The target is a bacterial HicB family antitoxin from a type II toxin-antitoxin system, or possibly one domain of it. The site took in a strand surface around Ile42, Arg44, Tyr51 and Phe53, a loop from Thr46 to Pro49, and helical residues including Leu71, Asp74, Asp84, Trp85, Arg87 and Ile88. All structures and binding outcomes here were computed, and none was measured in an assay.

Target sequence: MKQPVQTSLKEGVNFIKLNRLPNKKLLSPLDAIVEPDDDGYIARTTDLPLYSFGDDIVEAVDSLKHEIESLYNDLMENDEFTEDWLRIKSFLKERITDFP

Starting nanobody: QVKLEESGGGLVQAGGSLRLSCAASGRYFSMYDMGWFRQTPGKERELVAAIDGLGRNTHYADSVKGRFTISRDNAKSTVYLQMNSLKPEDTAVYYCAARLWGSEYSYWGPGTQVTVSS

This is the structural model for those sequences.
């Protein structure tokens, strides 16, 4: 899905959409940026301050997806958060769901 | 939600250097933008330096540009302020602060005193 354009991704900043998560349903795409970082790649969300690293683009994006799911799981445990974190919870709740 | 604690303050002669550290505890340190503020008695806190969650973008007050450097180590959950060429005007309580992107700075350490003598 993202792989047809990967020949250009090694050289600069690339905007991508995350259309799937490995273990949860994504109700609308999440925007991300992938760019070179030292000997590998950084992948980060644009609407949240999450990021991950990988040796190649696929690894960086997959790691970012797992970070997103981990944050979702933590925030869905309860509502005992400050207002800034509840805003992030609301953003994720609108876009991610567990399977019924 | 993050808790912050500064260290490295003290007394130093003008022209000297100090390195402040701010240890963060709590989850998701890399999601926070970090800042160093300073305050003298009777005045509002002023932003001295700021760094984003990735450590890629920095900002400095005009009065400290070229002398102070903010950095962070996300593996150690720590932010630093390297202060060089210190002046008596830099004397203040220095506070470490954090915000989630899109928010105001709402997480604060207790502060560390920096005193620069002539």
């Amino acid at each position: 899905m993202k792989q047809p354009v990967q020949t250009s991704l090694k050289e600069g900043v690339n905007f991508i959409k995350l259309n799937r998560l490995p273990n949860k349903k994504l109700l609308s795409p999440l925007d991300a940026i992938v760019e070179p970082d030292d000997d590998g790649y950084i992948a980060r969300t644009t609407d949240l301050p999450l990021y991950s690293f990988g040796d190649d683009i696929v690894e960086a994006v997959d790691s970012l997806k797992h970070e997103i799911e981990s944050l979702y799981n933590d925030l869905m445990e309860n509502d005992e958060f400050t207002e800034d974190w509840l805003r992030i919870k609301s953003f994720l709740k609108e876009r991610i769901t567990d399977f019924p | 939600q993050v808790k912050l604690e500064e260290s490295g303050g003290g007394l130093v002669q003008a022209g000297g250097s100090l390195r402040l550290s701010c240890a963060a505890s709590g989850r998701y340190f890399s999601m926070y933008d970090m800042g160093w503020f300073r305050q003298t008695p009777g005045k509002e806190r002023e932003l001295v330096a700021a760094i984003d969650g990735l450590g890629r973008n920095t900002h400095y007050a005009d009065s400290v540009k070229g002398r102070f450097t903010i950095s962070r180590d996300n593996a150690k959950s720590t932010v630093y302020l390297q202060m060089n060429s210190l002046k008596p005007e830099d004397t203040a309580v220095y506070y470490c602060a954090a915000r989630l992107w899109g928010s105001e700075y709402s997480y604060w350490g207790p502060g560390t005193q920096v005193t620069v003598s002539s």

Numbering runs sequentially along each chain, not by an antibody scheme. Each round mutated the reference, meaning the best nanobody so far, and was compared with it.

Round 1 was Tyr28→Asn + Ser30→Tyr, both in CDR1. Tyr28 had rested against the target's Leu71 and Trp85 and hydrogen-bonded to its Asp74, while Ser30 lay against target Tyr51. The model estimated that the pair sharply diminished binding, and it could not place the nanobody with confidence. Losing an aromatic ring at 28 or crowding position 30 could each explain that.

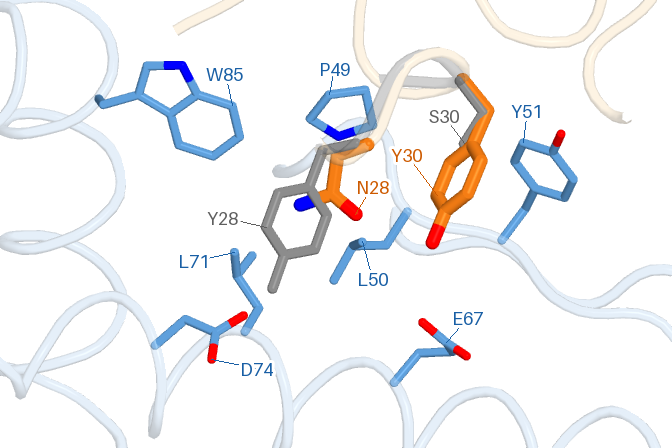
Tyr28→Asn + Ser30→Tyr laid onto the reference pose near target Tyr51, Leu71, Asp74 and Trp85, with old side chains gray, new ones orange and target residues blue. These views use one predicted model apiece and draw its polar contacts as dashes; only those that persist from model to model count as bonds in the text.

Round 2 tried Arg56→Lys in CDR2 + Ser103→Asn in CDR3. Arg56 had formed salt bridges with target Glu35 and Asp37, though close to the like-charged Arg44, and Ser103 had hydrogen-bonded to target Arg87. The predicted outcome was essentially no change. Lys56 only grazed target Ile42, Asn103 kept the bond to Arg87, and the nanobody's Trp101 lost its backbone bond to that arginine. Perhaps the salt bridges had been worth little with a repulsion beside them.

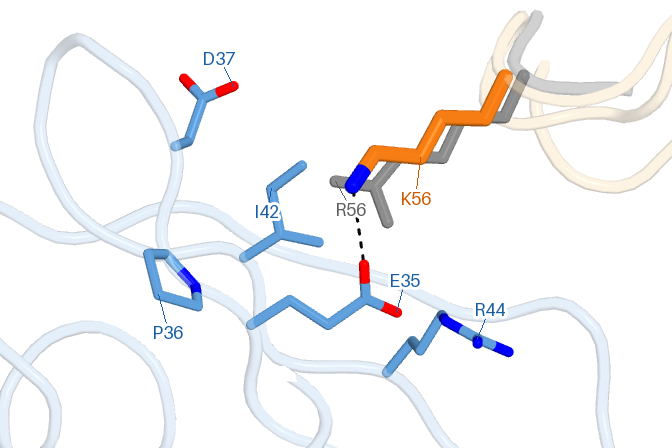
Arg56→Lys beside target Glu35, Asp37, Ile42 and Arg44.

Round 3 changed Trp101→Met in CDR3. The tryptophan had covered target Asp47, Leu48 and Pro49, with its backbone bonded to Arg87. With methionine in place, modelled binding was about the same as for the reference. Met101 merely brushed that loop, suggesting that the big indole ring was dispensable.

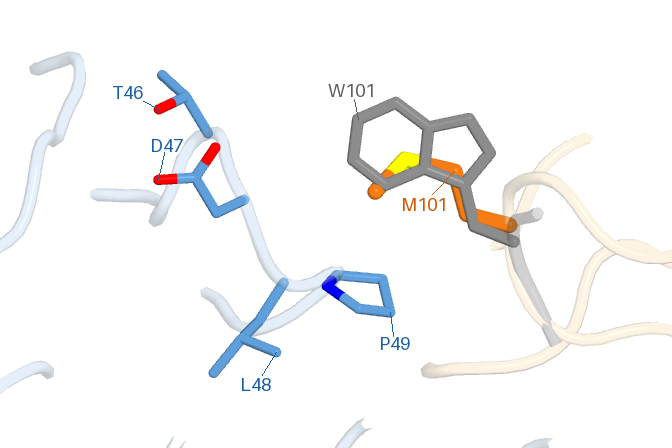
Trp101→Met at the target loop from Thr46 to Pro49.

Round 4 paired Tyr28→Lys + Tyr107→Arg. Tyr28 had sat on target Leu71 and Trp85, and Tyr107 in CDR3 had hydrogen-bonded to target Thr82 and Asp84. As I read the prediction, this was a large loss for binding. No reliable pose emerged. Both sites offer an aspartate, but flexible cations probably could not replace the fit of the rings.

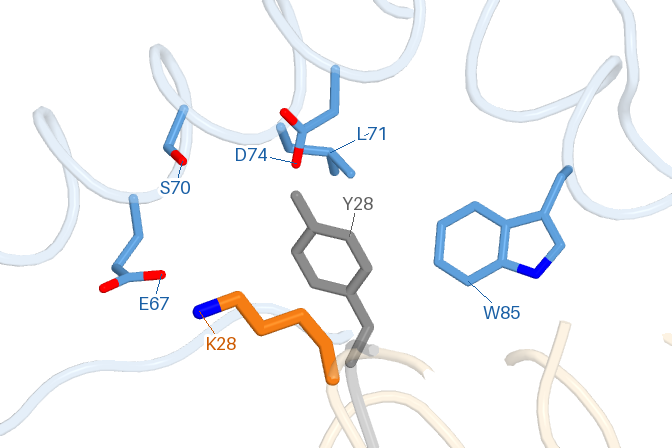
Tyr28→Lys laid onto the reference pose near target Leu71, Asp74 and Trp85.

Round 5 combined Ser30→Asp + Trp101→Arg, replacing residues that had touched target Tyr51 and the Asp47 to Pro49 loop, respectively. The model estimated much weaker binding and gave no trustworthy arrangement of the complex. Either new charge may have been costly to bury against these partly nonpolar surfaces.

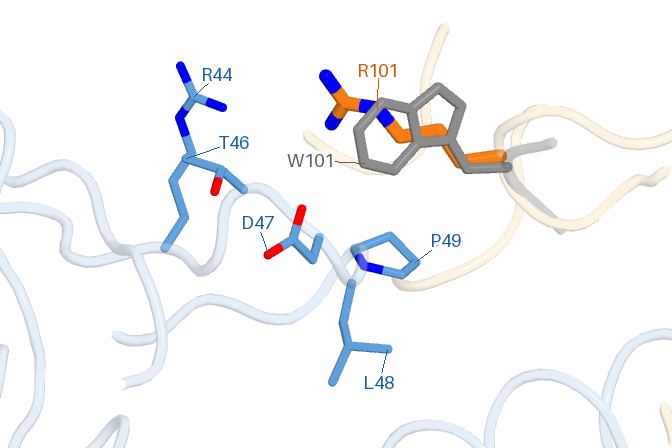
Trp101→Arg laid onto the reference pose near target Arg44, Asp47, Leu48 and Pro49.

Round 6 tested Trp101→Leu, again replacing the ring that lay over target Asp47, Leu48 and Pro49. The computed effect on engagement was negligible. Leu101 packed against target Pro49 and Ile88, while the nanobody's Ser103 lost its bond to Arg87. As with methionine, a smaller hydrophobic side chain seemed sufficient.

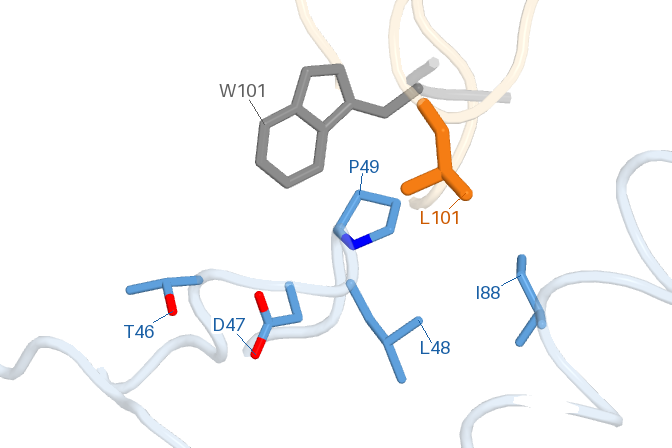
Trp101→Leu near target Leu48, Pro49 and Ile88.

Round 7 was Tyr28→Arg + Tyr107→Thr, swapping the tyrosines that met target Leu71, Asp74 and Trp85 on one side and Thr82 and Asp84 on the other. With these in place, predicted binding was weaker than for the reference. Arg28 made salt bridges to target Glu67 and Asp74, bonded to Ser70 and still touched Leu71, but no longer packed on Trp85. Thr107 made no lasting contact, and the nanobody's Gln1 came off target Phe81. The new polar contacts, including one from Ser103 to target Asp84, apparently did not make up for what was lost.

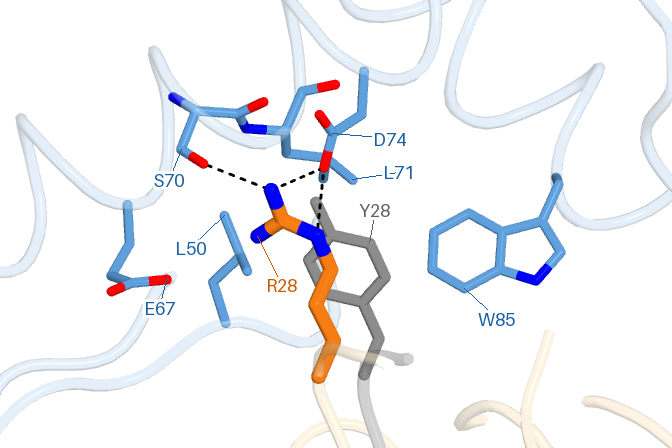
Tyr28→Arg among target Glu67, Ser70, Leu71, Asp74 and Trp85.

Round 8 put together Ser30→Gly + Trp101→Met, where the old residues had contacted target Tyr51 and the Asp47 to Pro49 loop. Going by the prediction, it was a non-event for binding. Gly30 only skimmed target Pro49 and Tyr51, and Met101 settled against Pro49. The serine side chain therefore seemed to contribute little.

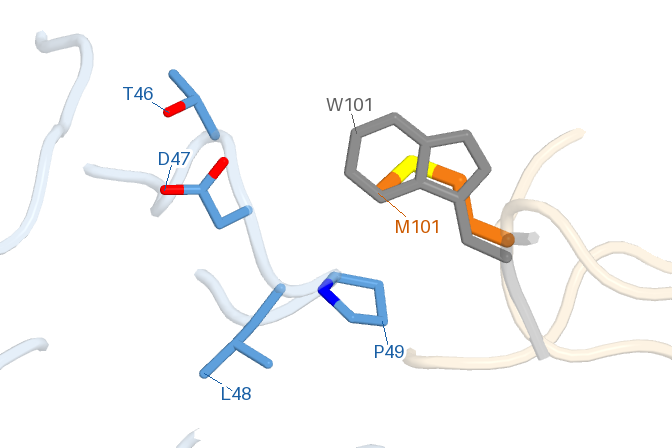
Trp101→Met beside target Asp47, Leu48 and Pro49.

Round 9 turned to CDR2 with Gly53→Asp + Arg56→Leu. Gly53 had lightly touched target Tyr51, and Arg56 had paired with target Glu35 and Asp37. The model estimated a steep drop in binding, with no dependable pose. Since the salt bridges had been expendable in round 2, I suspect a lack of room at 53, although leucine beside the acidic residues could also have hurt.

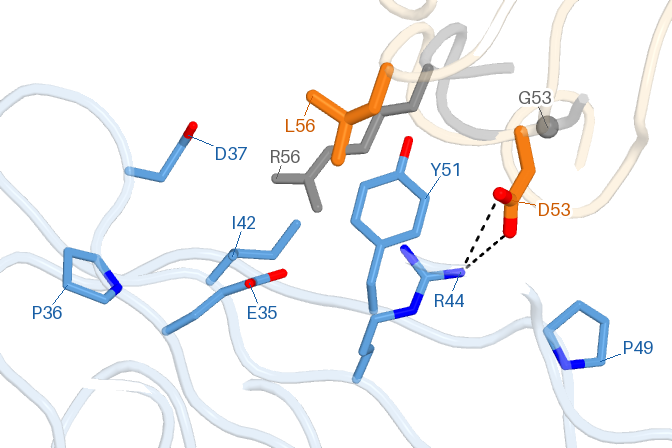
Gly53→Asp + Arg56→Leu near target Glu35, Asp37, Arg44 and Tyr51.

Round 10 made Ser30→Asp + Tyr107→His. The serine had adjoined target Tyr51, and the tyrosine had bonded to target Thr82 and Asp84. The predicted result for engagement was a heavy loss, and the docking was again uncertain. Aspartate at 30 had now featured in two such results, but never alone, so its share was unclear.

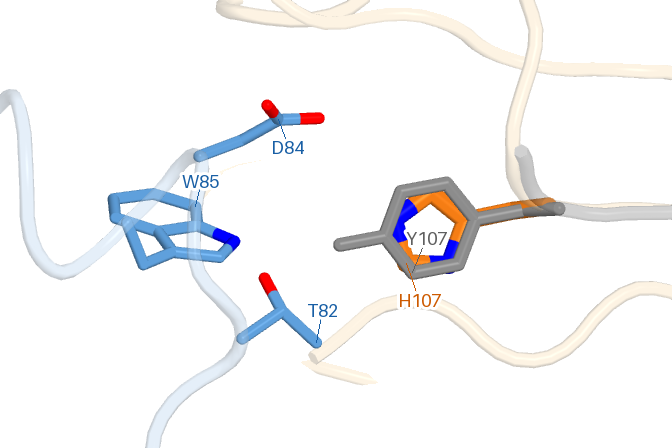
Tyr107→His near target Thr82, Asp84 and Trp85.

Round 11 tried Met31→Leu in CDR1 + Ser103→Asp. Met31 had nestled among target Pro49, Leu50, Leu71 and Trp85, while Ser103 bonded to target Arg87. With this pair, modelled binding was weaker than for the reference. Leu31 no longer reached Leu71, and Asp103 gained a salt bridge to Arg87 but sat near the like-charged target Asp84. The nanobody's Trp101 traded its backbone bond to Arg87 for contacts with target Asp47 and Phe91. Leucine's shorter reach or the acid's repulsion could have been responsible.

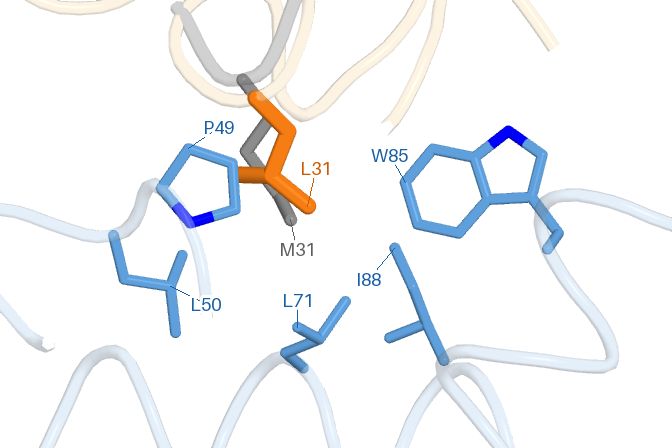
Met31→Leu among target Pro49, Leu50, Leu71 and Trp85.

Round 12 was Tyr32→Met in CDR1 + Leu100→Asn in CDR3. Tyr32 had packed against and hydrogen-bonded to target Trp85, and Leu100 had touched target Asp84, Trp85 and Ile88. I read the prediction as a major loss for binding. The model found no convincing pose, plausibly because both mutations disturbed the cover over Trp85.

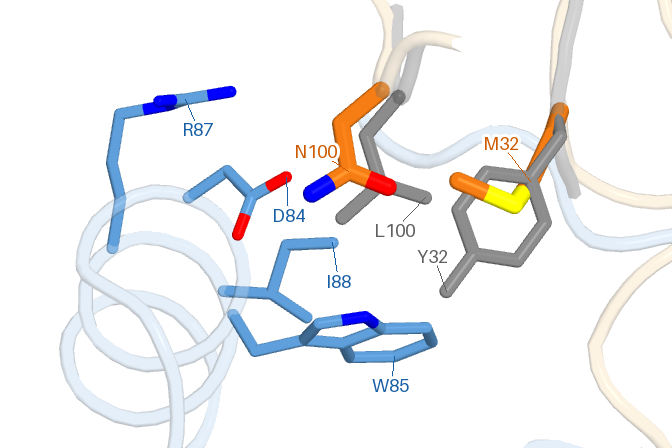
Tyr32→Met + Leu100→Asn laid onto the reference pose near target Asp84, Trp85 and Ile88.

Round 13 introduced Leu100→Val + Gly102→Gln in CDR3. Leu100 had leaned on target Asp84, Trp85 and Ile88, and Gly102 had just grazed target Arg87. The model estimated that the pair boosted binding, so it became the reference. Val100 kept the same partners, and Gln102 still hardly touched Arg87. The neighboring Trp101, however, gained packing on target Arg87 and Phe91 and a bond to the Asp47 backbone, while Ser103 lost its hydrogen bond. The loop may have seated better, though neither mutation could be credited alone.

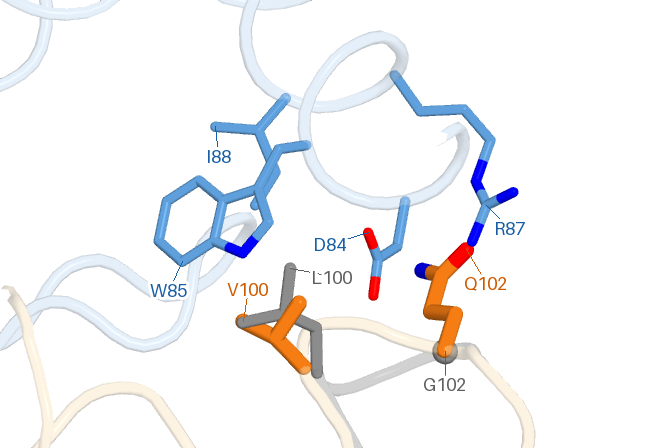
Leu100→Val + Gly102→Gln near target Asp84, Trp85, Arg87 and Ile88.

Round 14 added Trp101→Met + Ser103→Asp. Trp101 now spanned target Asp47, Leu48, Pro49, Arg87, Ile88 and Phe91, whereas Ser103 only brushed target Asp84 and Arg87. The computed outcome was an improvement, and both were carried forward. Met101 packed on Leu48, Pro49 and Ile88, Asp103 had no stable partner, and the nanobody's Gln102 gained a hydrogen bond to Arg87. These contacts do not fully explain the gain. Both mutations had appeared earlier without benefit, so the altered loop or their pairing may have mattered.

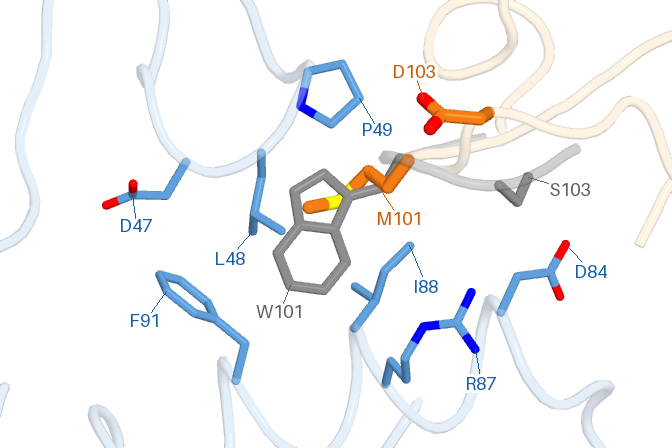
Trp101→Met + Ser103→Asp near target Leu48, Pro49, Asp84, Arg87 and Ile88.

Round 15 tested Tyr107→His by itself, replacing the ring that hydrogen-bonded to target Thr82 and Asp84. With histidine there, predicted binding was far weaker than for the reference. His107 kept the Asp84 bond but only packed against Thr82. The pose shifted, and the nanobody's Asn74 lost its bond to target Tyr51, although Asp103 picked up a salt bridge to target Arg87. Tyrosine's longer reach probably helped hold the whole nanobody in position.

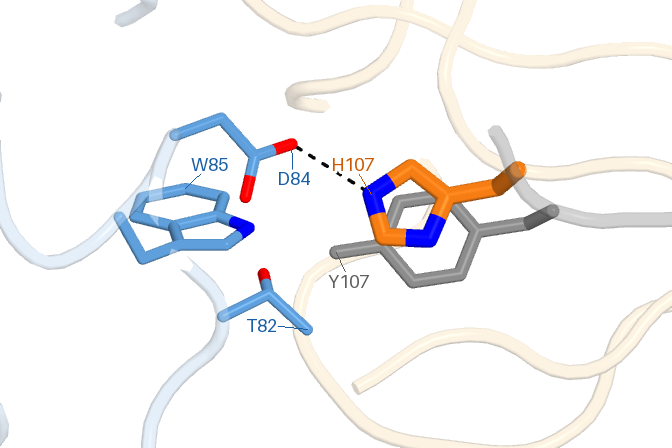
Tyr107→His beside target Thr82, Asp84 and Trp85.

Round 16 combined Met31→Tyr + Arg56→Ala. Met31 had fitted among target Pro49, Leu50, Leu71 and Trp85, and Arg56 had bridged to target Glu35 and Asp37. By the model's account, this was a large loss for binding. Tyr31 bonded to target Glu67 but lost Leu71, Ala56 held no contact, and the nanobody's Gln102 let go of target Arg87. Both replacements for Met31 had missed Leu71, hinting that its flexible chain suited this spot, though trimming position 56 may also have counted.

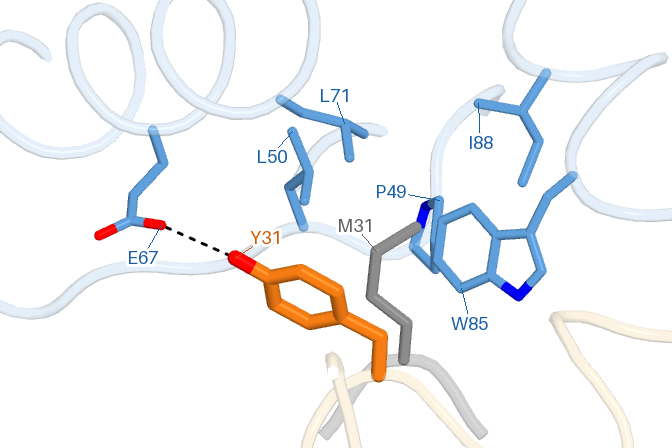
Met31→Tyr among target Pro49, Leu50, Glu67, Leu71 and Trp85.

Round 17 changed Leu54→Pro in CDR2, where leucine had packed on target Ile42 and Tyr51. The model estimated stronger binding, making this the new reference. Pro54 kept both partners as the pose shifted. The nanobody's Asp52 gained a salt bridge to target Arg44, and its Ser30 now bonded to Tyr51 through the backbone. Arg56 gave up target Glu35 but packed on Asp37 and escaped the repulsion from Arg44. Proline restricts the backbone and may have favored a loop shape that matched these charges better.

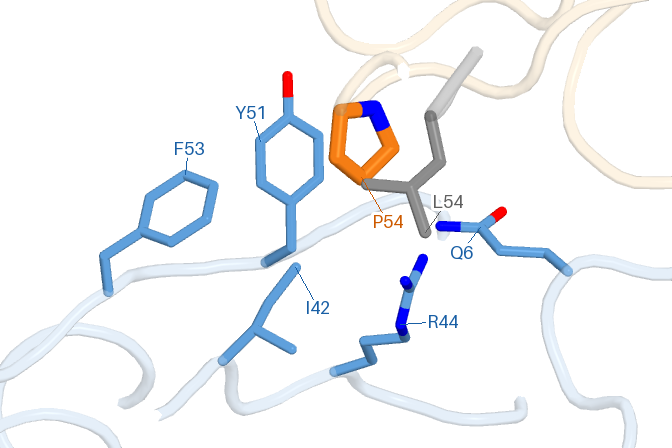
Leu54→Pro near target Ile42, Arg44, Tyr51 and Phe53.

Round 18 was Tyr28→Ala + Arg99→Ser. Tyr28 now lay against target Leu71, Leu75 and Trp85, and Arg99 in CDR3 against target Gln3. The predicted effect on engagement was a severe loss. Neither small residue kept a contact, and in the shifted pose the nanobody's Met101 left the target's Asp47 to Pro49 loop for Ile88. Uncovering the hydrophobic patch at 28 seems a likely cause, but Arg99 could have contributed too.

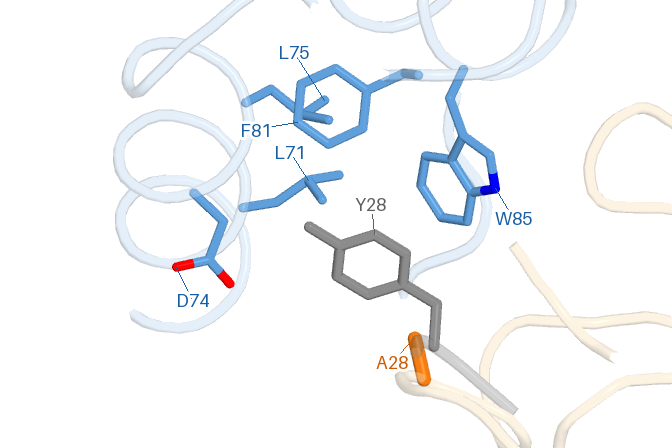
Tyr28→Ala facing target Leu71, Leu75 and Trp85.

Round 19 paired Arg27→Met + Tyr28→Leu in CDR1. Arg27 had formed a salt bridge with target Asp74, next to Tyr28 on target Leu71, Leu75 and Trp85. With these in place, modelled binding was much weaker than for the reference. Met27 lay on target Phe81, and Leu28 retained only Trp85. The pose moved, and the nanobody's Asp103 lost the salt bridge it had by then formed with target Arg87. Hydrophobicity alone apparently could not replace the charge pair and the broad ring.

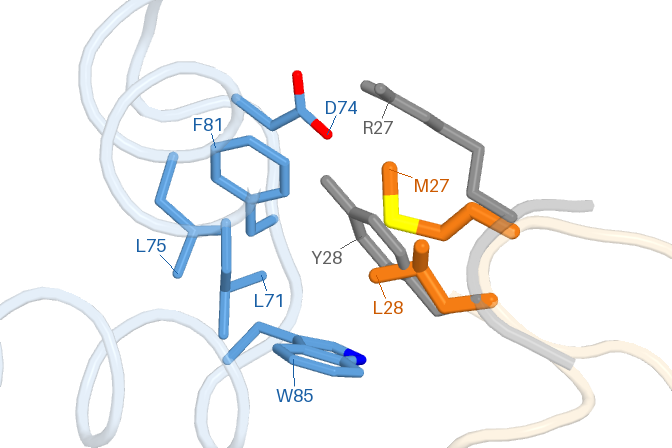
Arg27→Met + Tyr28→Leu near target Leu71, Asp74, Leu75, Phe81 and Trp85.

The best design was the one from round 17, carrying Leu54→Pro + Leu100→Val + Trp101→Met + Gly102→Gln + Ser103→Asp. It was predicted to bind far better than the starting nanobody, with a confidently modelled interface.

Final nanobody: QVKLEESGGGLVQAGGSLRLSCAASGRYFSMYDMGWFRQTPGKERELVAAIDGPGRNTHYADSVKGRFTISRDNAKSTVYLQMNSLKPEDTAVYYCAARVMQDEYSYWGPGTQVTVSS

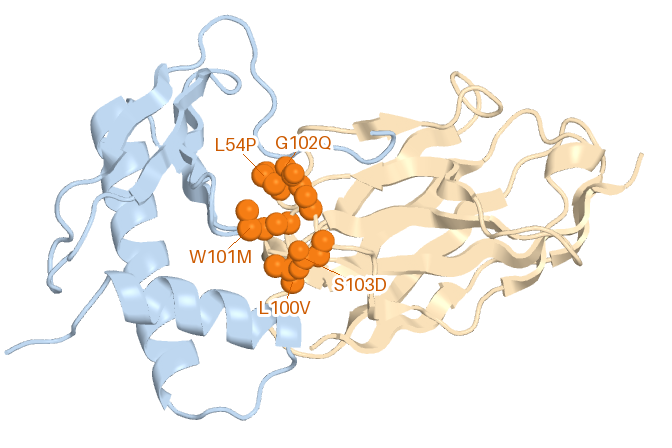
The final complex, with the target pale blue, the nanobody pale orange and side chains that differ from the start shown as orange spheres.

For this target, the predictions favor a hydrophobic cover over its Trp85 and nearby Leu71, Leu75 and Pro49, supplied by the nanobody's Tyr28, Met31, Tyr32 and Val100. Every variant lacking Tyr28 fared worse, although each carried a second mutation. The most direct evidence for keeping a residue was at 107, where tyrosine bonded to target Thr82 and Asp84 and histidine was a poor substitute.

Around that core, the predictions favor proline at 54 against target Ile42 and Tyr51, small residues at 30 and 53, and a hydrophobic side chain at 101 that need not be large. Gln102 and Asp103 came in only alongside other mutations, so their individual value is uncertain. The best design also paired its Arg27, Asp52, Arg56 and Asp103 with target Asp74, Arg44, Asp37 and Arg87, respectively. The changes to avoid, as far as paired mutations can tell, are trading the interface tyrosines for charged or smaller residues, putting charge at 30, 53 or 101, and giving up hydrophobic packing for extra salt bridges.